The starting design was an 88-residue minibinder for a bacterial Pleckstrin homology domain-containing protein. It had no reliably predicted position on that target, so none of its residues could be assigned a contact. All structures and binding effects described here are computed estimates, which only experiments could confirm.

Target sequence: MGALLADEVAERIRSVSRTALGESCRSVTYFTKDDFEQLYLRDDLEKDADLTGFIGHEWRGFRLTQAAYEGTELGKYKYTVRAFENGYLIRVTGDREGVFVTTDPRPLHDFETVADALREVFREDL

Starting binder sequence: GVRLDFTHEELYAFVDRVLDDPEFAARQASRFSSENNFKEILAHANEASPTPGKTFYHVVGDDYVKIIVTEERVIIEVEPLAEVLRRQ

The predicted pose of the binder on its target:
């Protein structure tokens, strides 16, 4: 019934994503294990009526593989990028929640920029 | 080898339980080379699940993994890689 996030936190997530990606930003979605809230959708795109399946797969996949990388010399997890025919998905996943952002093609550095900004929101607000 | 045969919903519930219940995870993983290999195999099945009509093949550590996805089922077949290579 109510929003999954306080309005202030939702606005911060929207703002950092839109600032980093500009008009290339396609969508911004906050999720937990059981639920999601789409915070932004670019005007030229149609709302996906049911993201539950997609979110479940991303969450399970992250949780299943996270242990394989713990303790390596690479350090802690930061973000995931998935490349598709029409764009990219950048996902930041924490212990209990995450955000994914979809975008038109952009330089790789921009993905790191948006991911770092999103991680900062969680650290300061969560 | 090991064979697991799930509906899609059963796979998701199984994975959720593996993630939430360490003792259950350890018991299930005993059928595999290691708990990390077991979880990697499940990650492949989870990723494959939304694509019915396809079959996927993976090498995970010393195991050869076949994942068969239909409209109704996700089937995971695991056998030692050495056995597969010997047949070639």
């Amino acid at each position: 019934m109510g929003a999954l996030l306080a309005d202030e936190v939702a606005e911060r997530i929207r703002s950092v994503s839109r600032t980093a990606l500009g008009e290339s930003c396609r969508s911004v979605t906050y999720f937990t294990k059981d639920d999601f809230e789409q915070l932004y959708l670019r005007d030229d795109l149609e709302k996906d009526a049911d993201l539950t399946g997609f979110i479940g797969h991303e969450w399970r996949g992250f949780r299943l593989t996270q242990a394989a990388y713990e303790g390596t010399e690479l350090g802690k997890y930061k973000y995931t990028v998935r490349a598709f025919e029409n764009g990219y998905l950048i996902r930041v996943t924490g212990d209990r929640e995450g955000v994914f952002v979809t975008t038109d093609p952009r330089p790789l550095h921009d993905f790191e920029t948006v991911a770092d900004a999103l991680r900062e929101v969680f650290r300061e607000d969560l | 080898g090991v064979r697991l045969d799930f509906t899609h919903e059963e796979l998701y519930a199984f994975v959720d339980r593996v993630l939430d219940d360490p003792e259950f995870a350890a018991r299930q993983a005993s059928r595999f080379s290691s708990e990390n290999n077991f979880k990697e195999i499940l990650a492949h099945a989870n990723e494959a699940s939304p694509t019915p009509g396809k079959t996927f093949y993976h090498v995970v550590g010393d195991d050869y993994v076949k994942i068969i996805v239909t409209e109704e089922r996700v089937i995971i077949e695991v056998e030692p890689l050495a056995e597969v290579l010997r047949r070639q």

Each variant was made from the best design so far and compared with it. All swaps were in the binder, with residues numbered along each chain as shown.

The first variant, L42I, replaced Leu42 in the binder's third helix with its isomer. It scored below the starting design and likewise had no dependable pose. Isoleucine branches closer to the backbone, which may have suited the helix less well.

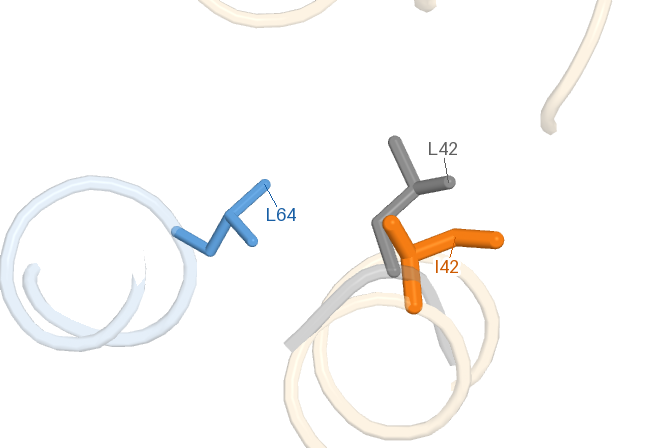
The L42I swap near target Leu64, with the old side chain in gray, the new one in orange and the target in blue. Dashes in these pictures mark polar contacts in a single prediction; the text follows the consensus of the predictions, so the two can differ.

L19E put an acid in place of Leu19, in the binder's first helix. Predicted affinity was lower. The binder's placement remained uncertain, so the cost of losing a hydrophobic side chain was only a possible explanation.

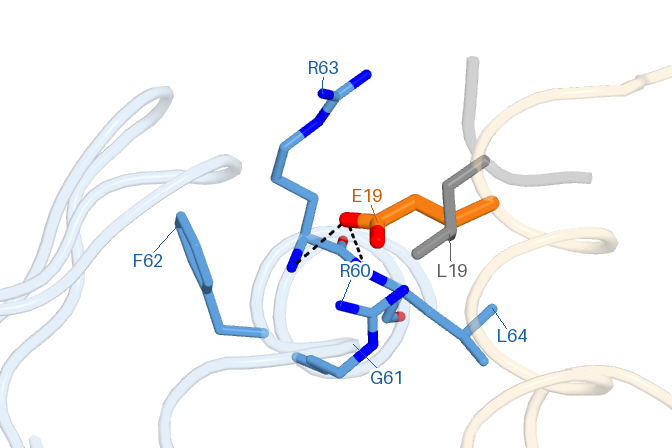
The L19E swap with target Arg60, Arg63 and Leu64.

V15M, also in the first helix, exchanged valine for a longer, more flexible hydrophobic residue. The variant scored about level with the starting design and was not adopted. It still lacked a settled binding position.

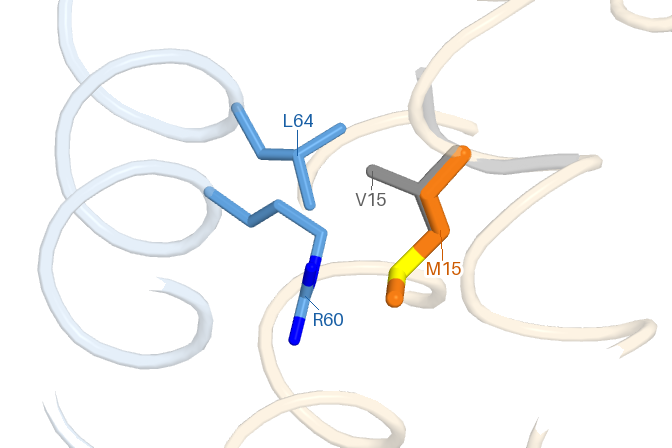
The V15M swap beside target Arg60 and Leu64.

A43D and E47A together moved a negative charge one turn back along the third helix. This variant scored below the starting design. No trustworthy pose emerged, and the loss could not be assigned to either swap.

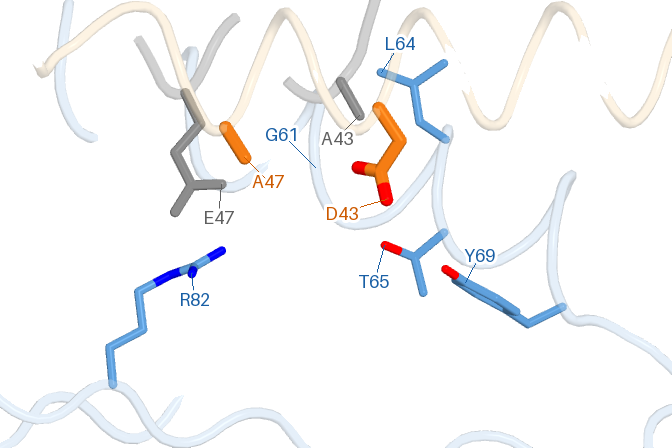
The A43D and E47A swaps with target Leu64, Thr65, Tyr69 and Arg82.

Y12D replaced an aromatic residue in the first helix with an acid, while A43R put a long, basic side chain in the third. Predicted affinity was essentially unchanged, and the starting design was retained. With the pose unresolved, the swaps might have been individually neutral or might have offset each other.

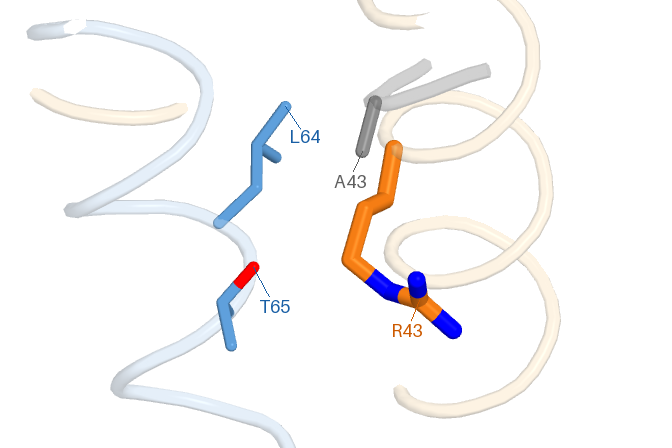
The A43R swap near target Leu64 and Thr65.

D16P in the first helix was combined with N36G in the third. The pair scored below the starting design, again without a credible pose. Proline lacks a backbone amide hydrogen and glycine is very flexible, so either could have destabilized its helix.

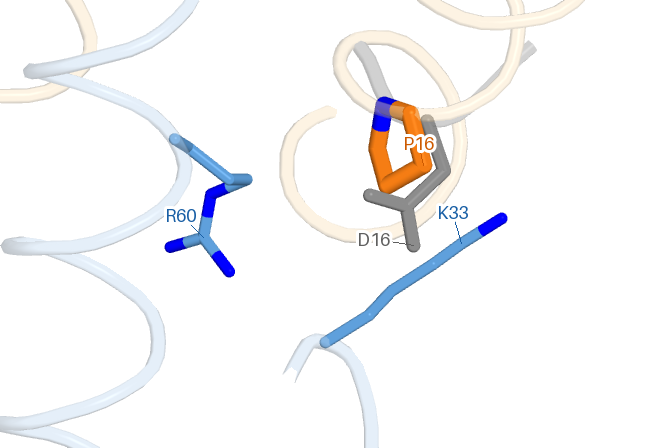
The D16P swap with target Lys33 and Arg60.

L19Y and L42M replaced a leucine in each of these helices, one with an aromatic ring and the other with an unbranched chain. Predicted affinity was lower, and the pose stayed in doubt. As in the earlier single swaps at these positions, leucine appeared to be preferred.

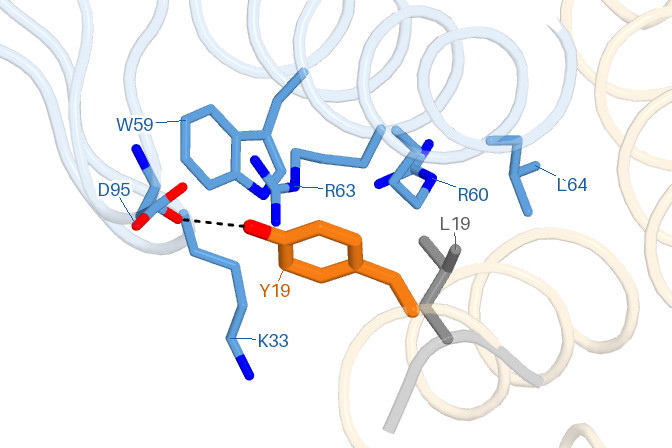
The L19Y swap among target Trp59, Arg60, Arg63 and Leu64.

V15Q and D16N placed neutral amides side by side in the first helix. The result scored below the starting design. It had given up both a hydrophobic group and a negative charge, but there was no reliable interface to show which mattered.

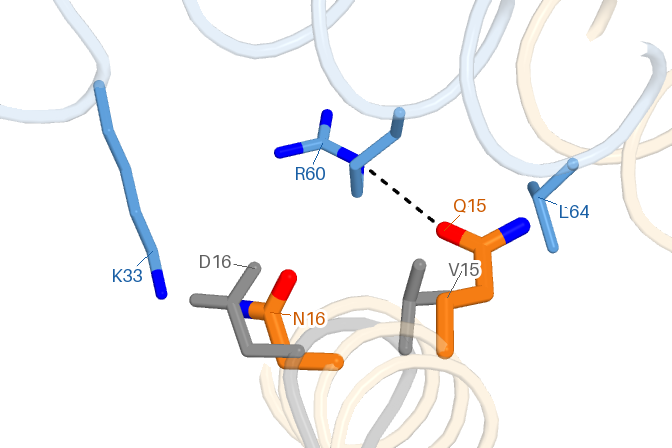
The V15Q and D16N swaps with target Lys33, Arg60 and Leu64.

L19K introduced a positive charge at binder position 19. Predicted affinity was lower, and no firm pose appeared. Since both charges had now fared poorly here, the loss of leucine seemed a likelier cause than the sign of the charge.

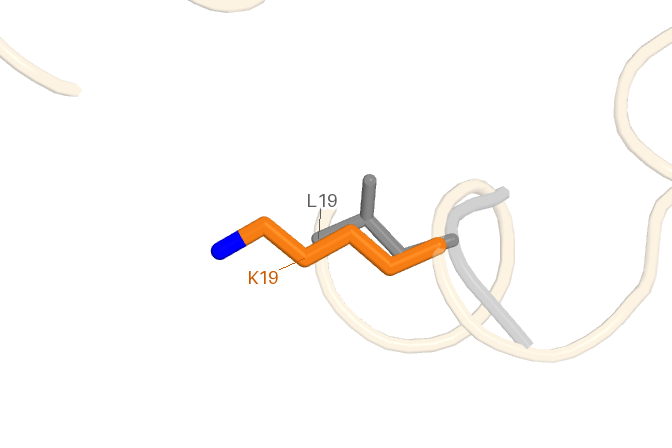
The L19K swap, with the old binder laid onto the new pose and no target residue close enough to draw.

N46W replaced the small, polar Asn46 of the third helix, which had no assignable contacts, with tryptophan. The variant scored above the starting design and became the best design so far. The binder now had a well-defined pose, in which Trp46 lay against target His57, Arg60 and Leu64 and hydrogen-bonded with His57 through both backbone and side-chain atoms. The indole probably served as an anchor, offering a broad face to this stretch of target helix together with a hydrogen-bond donor.

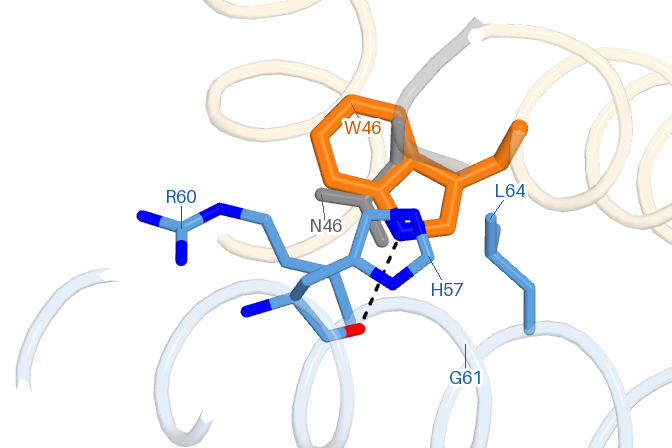
The N46W swap with target His57, Arg60, Gly61 and Leu64.

On this new background, D16Y and A43L enlarged two interface residues. Binder Asp16 had formed a salt bridge with target Arg60, and Ala43 had rested against target Leu64. Predicted affinity was far lower, and the pose became unreliable again. Removal of the salt bridge, crowding at position 43, or both could have been responsible.

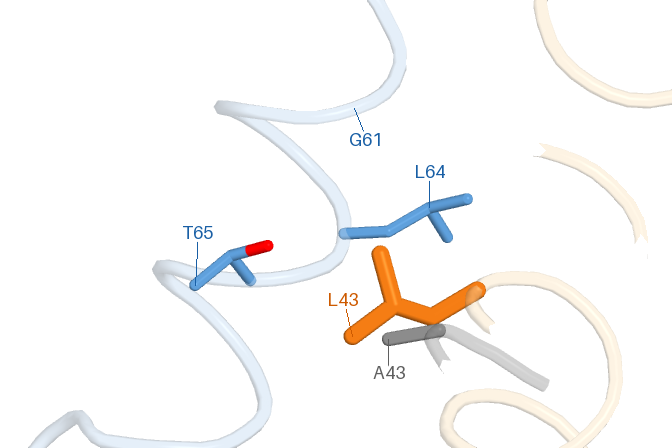
The A43L swap beside target Gly61, Leu64 and Thr65.

L42V shortened binder Leu42, which had been in contact with target Leu64. It scored below the best design so far. Val42 still reached Leu64, but binder Lys39 lost its contact with target Ala67, and binder Glu40 lost its hydrogen bond and packing with target Tyr69. The swap may have shifted the seating of the third helix, loosening neighbouring contacts.

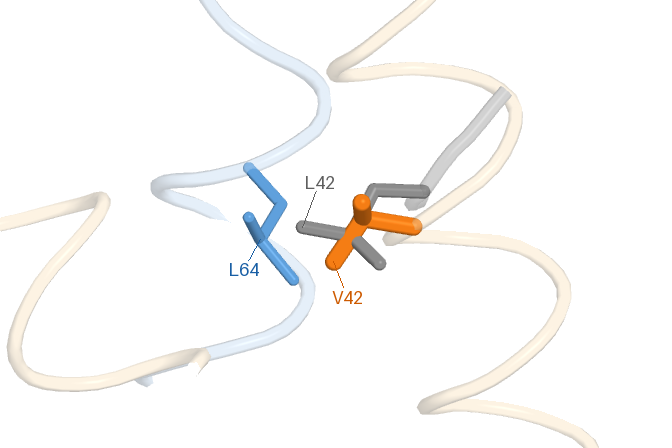
The L42V swap next to target Leu64.

L42Y instead put an aromatic ring in place of the leucine that met target Leu64. This variant scored far below the best design so far and could no longer be placed with confidence. As isoleucine and valine had also lost ground, the position seemed to require leucine's particular shape.

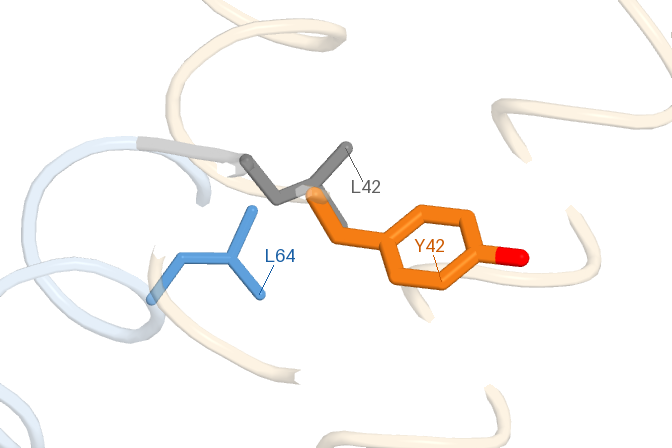
The L42Y swap next to target Leu64.

L42S made the same Leu64-contacting residue small and polar, while E47K reversed the charge of binder Glu47, which had formed a salt bridge with Arg82 on a target strand. Predicted affinity was much lower, and the defined pose disappeared. Lost hydrophobic packing and repulsion between lysine and arginine were both plausible causes.

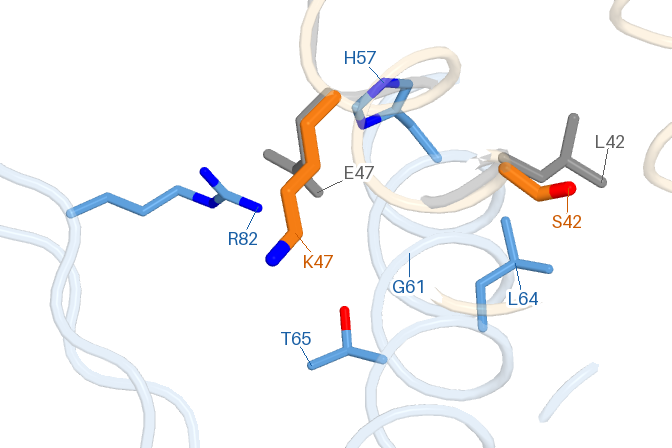
The E47K and L42S variant laid onto the earlier design's pose, with target His57, Leu64 and Arg82.

Y12Q and N36Q introduced a glutamine into each binding helix. Binder Tyr12 had packed against and hydrogen-bonded to target Arg60, whereas Asn36 had only grazed target Ala67 and Ala68. Predicted affinity was higher, and both swaps were carried forward. Gln12 kept the packing on Arg60 without the hydrogen bond, and Gln36 formed a hydrogen bond to the backbone of Ala68. The longer reach at position 36 may have helped, although neither swap was tested alone.

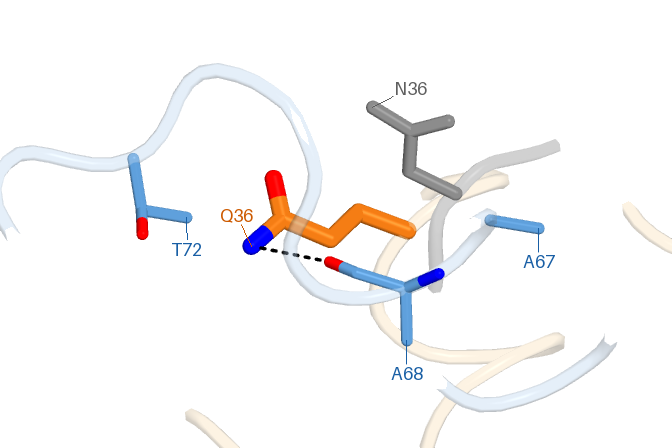
The N36Q swap with target Ala67, Ala68 and Thr72.

E47N and P50A altered the far end of the third helix, where binder Glu47 had paired with target Arg82 and Pro50 had leaned on target His57. The variant scored far below the best design so far. Ala50 still touched His57, while Asn47 made a hydrogen bond to Arg82 in place of the salt bridge. A neutral amide was probably a poor substitute for the acid, consistent with the other variants lacking Glu47, though each carried a second swap.

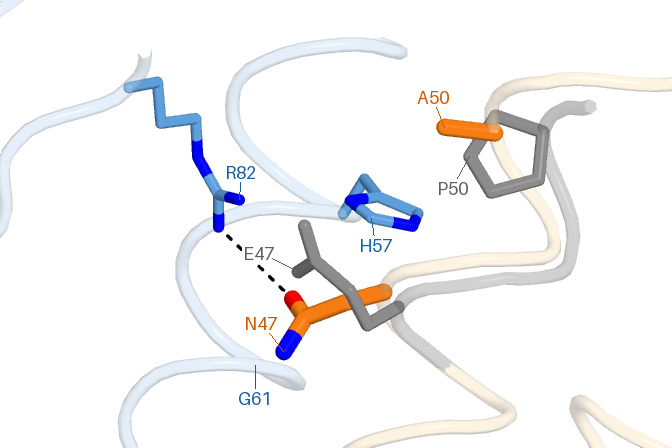
The E47N and P50A swaps with target His57, Gly61 and Arg82.

K39F and P50M changed binder Lys39, which had lain across target Ala67 and Ala68, and Pro50, the neighbour of target His57. Together they scored above the best design so far and were kept. Phe39 covered both alanines and also reached target Leu64, while Met50 maintained the His57 contact. An aromatic ring plausibly matched this nonpolar patch better than lysine had, but methionine may have shared the credit.

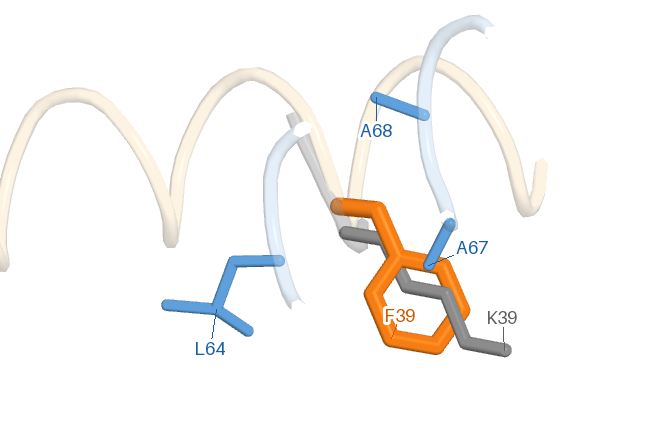
The K39F swap with target Leu64, Ala67 and Ala68.

D16W and M50Q replaced the binder's salt-bridge partner for target Arg60 and the methionine lying against target His57. Predicted affinity was lower. Trp16 merely packed on Arg60, and Gln50 added a hydrogen bond to its contact with His57. Binder Leu19 gained contact with Arg60, but Gln12 lost it, and the salt bridge from binder Asp20 to target Arg63 broke. The new contacts apparently failed to compensate for the two missing ion pairs.

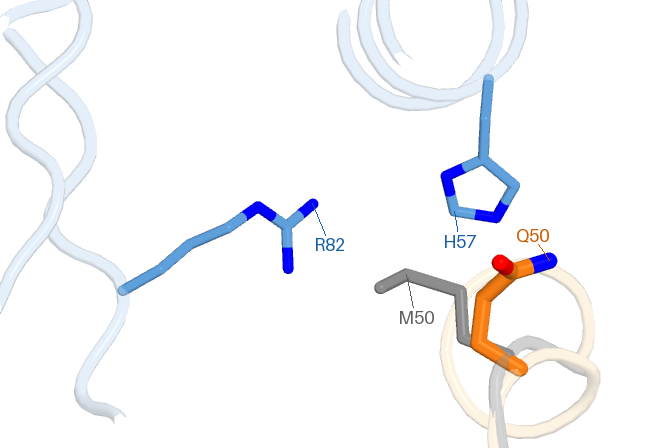
The M50Q swap near target His57 and Arg82.

Q36P put proline at binder position 36, where glutamine by then packed against target Ala68 without its earlier hydrogen bond. The variant scored about the same as the best design so far and was not retained. Pro36 only brushed Ala67 and Ala68, while binder Leu19 picked up a contact with target Arg60. Position 36 therefore seemed to contribute little on this background.

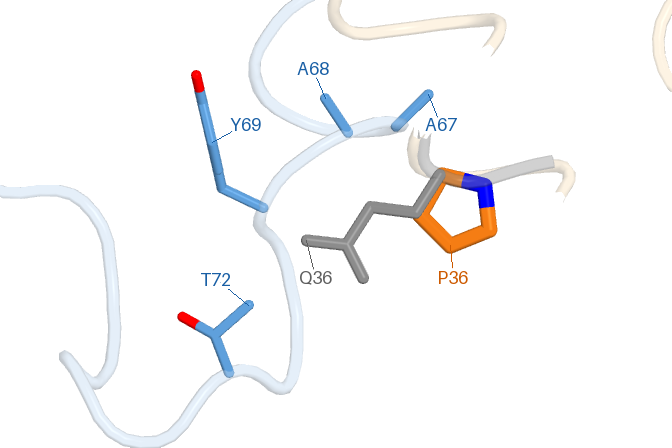
The Q36P swap with target Ala67, Ala68, Tyr69 and Thr72.

The best design overall carried Y12Q, N36Q, K39F, N46W and P50M. Its predicted affinity was far higher than that of the starting design, and its interface was modelled with confidence.

Final binder sequence: GVRLDFTHEELQAFVDRVLDDPEFAARQASRFSSEQNFFEILAHAWEASMTPGKTFYHVVGDDYVKIIVTEERVIIEVEPLAEVLRRQ

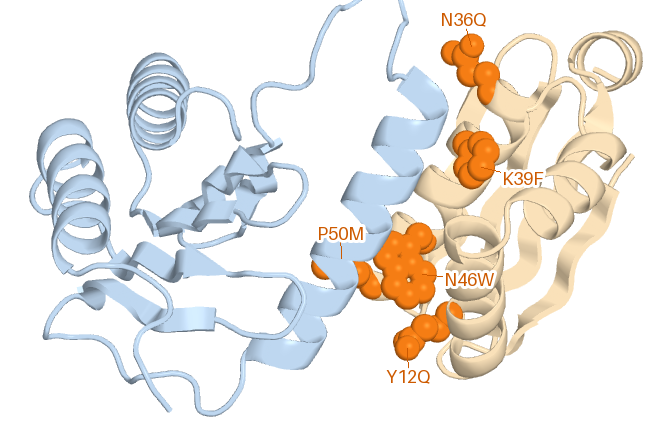
The final complex, with the target in pale blue, the binder in pale orange and the side chains that differ from the start as orange spheres.

Taken together, the predictions favored a binder that surrounded target Leu64 with nonpolar side chains from two helices: Val15 and Leu19 from the first, and Phe39, Leu42, Ala43 and Trp46 from the third. Tryptophan at position 46, which also engaged target His57 and Arg60, was the only swap to raise predicted affinity on its own. Leucine was preferred at positions 19 and 42. The best design also placed an aromatic ring at 39 over target Ala67 and Ala68, and methionine at 50 against His57, although these were supported only as a pair.

Around this core, the predictions favored acids facing the target's arginines, with binder Asp16 meeting Arg60, Asp20 meeting Arg63 and Glu47 meeting Arg82. Binder Glu40 added a hydrogen bond to target Tyr69. Every variant that replaced Asp16 or Glu47 had lower predicted affinity, though always in company with another swap. Positions 12 and 36 appeared more tolerant, and glutamine served at both. The changes to avoid, by these predictions, were a charge at 19, a smaller, beta-branched or aromatic residue at 42, loss of the acids at 16 and 47, and, less certainly, leucine in place of the small alanine at 43.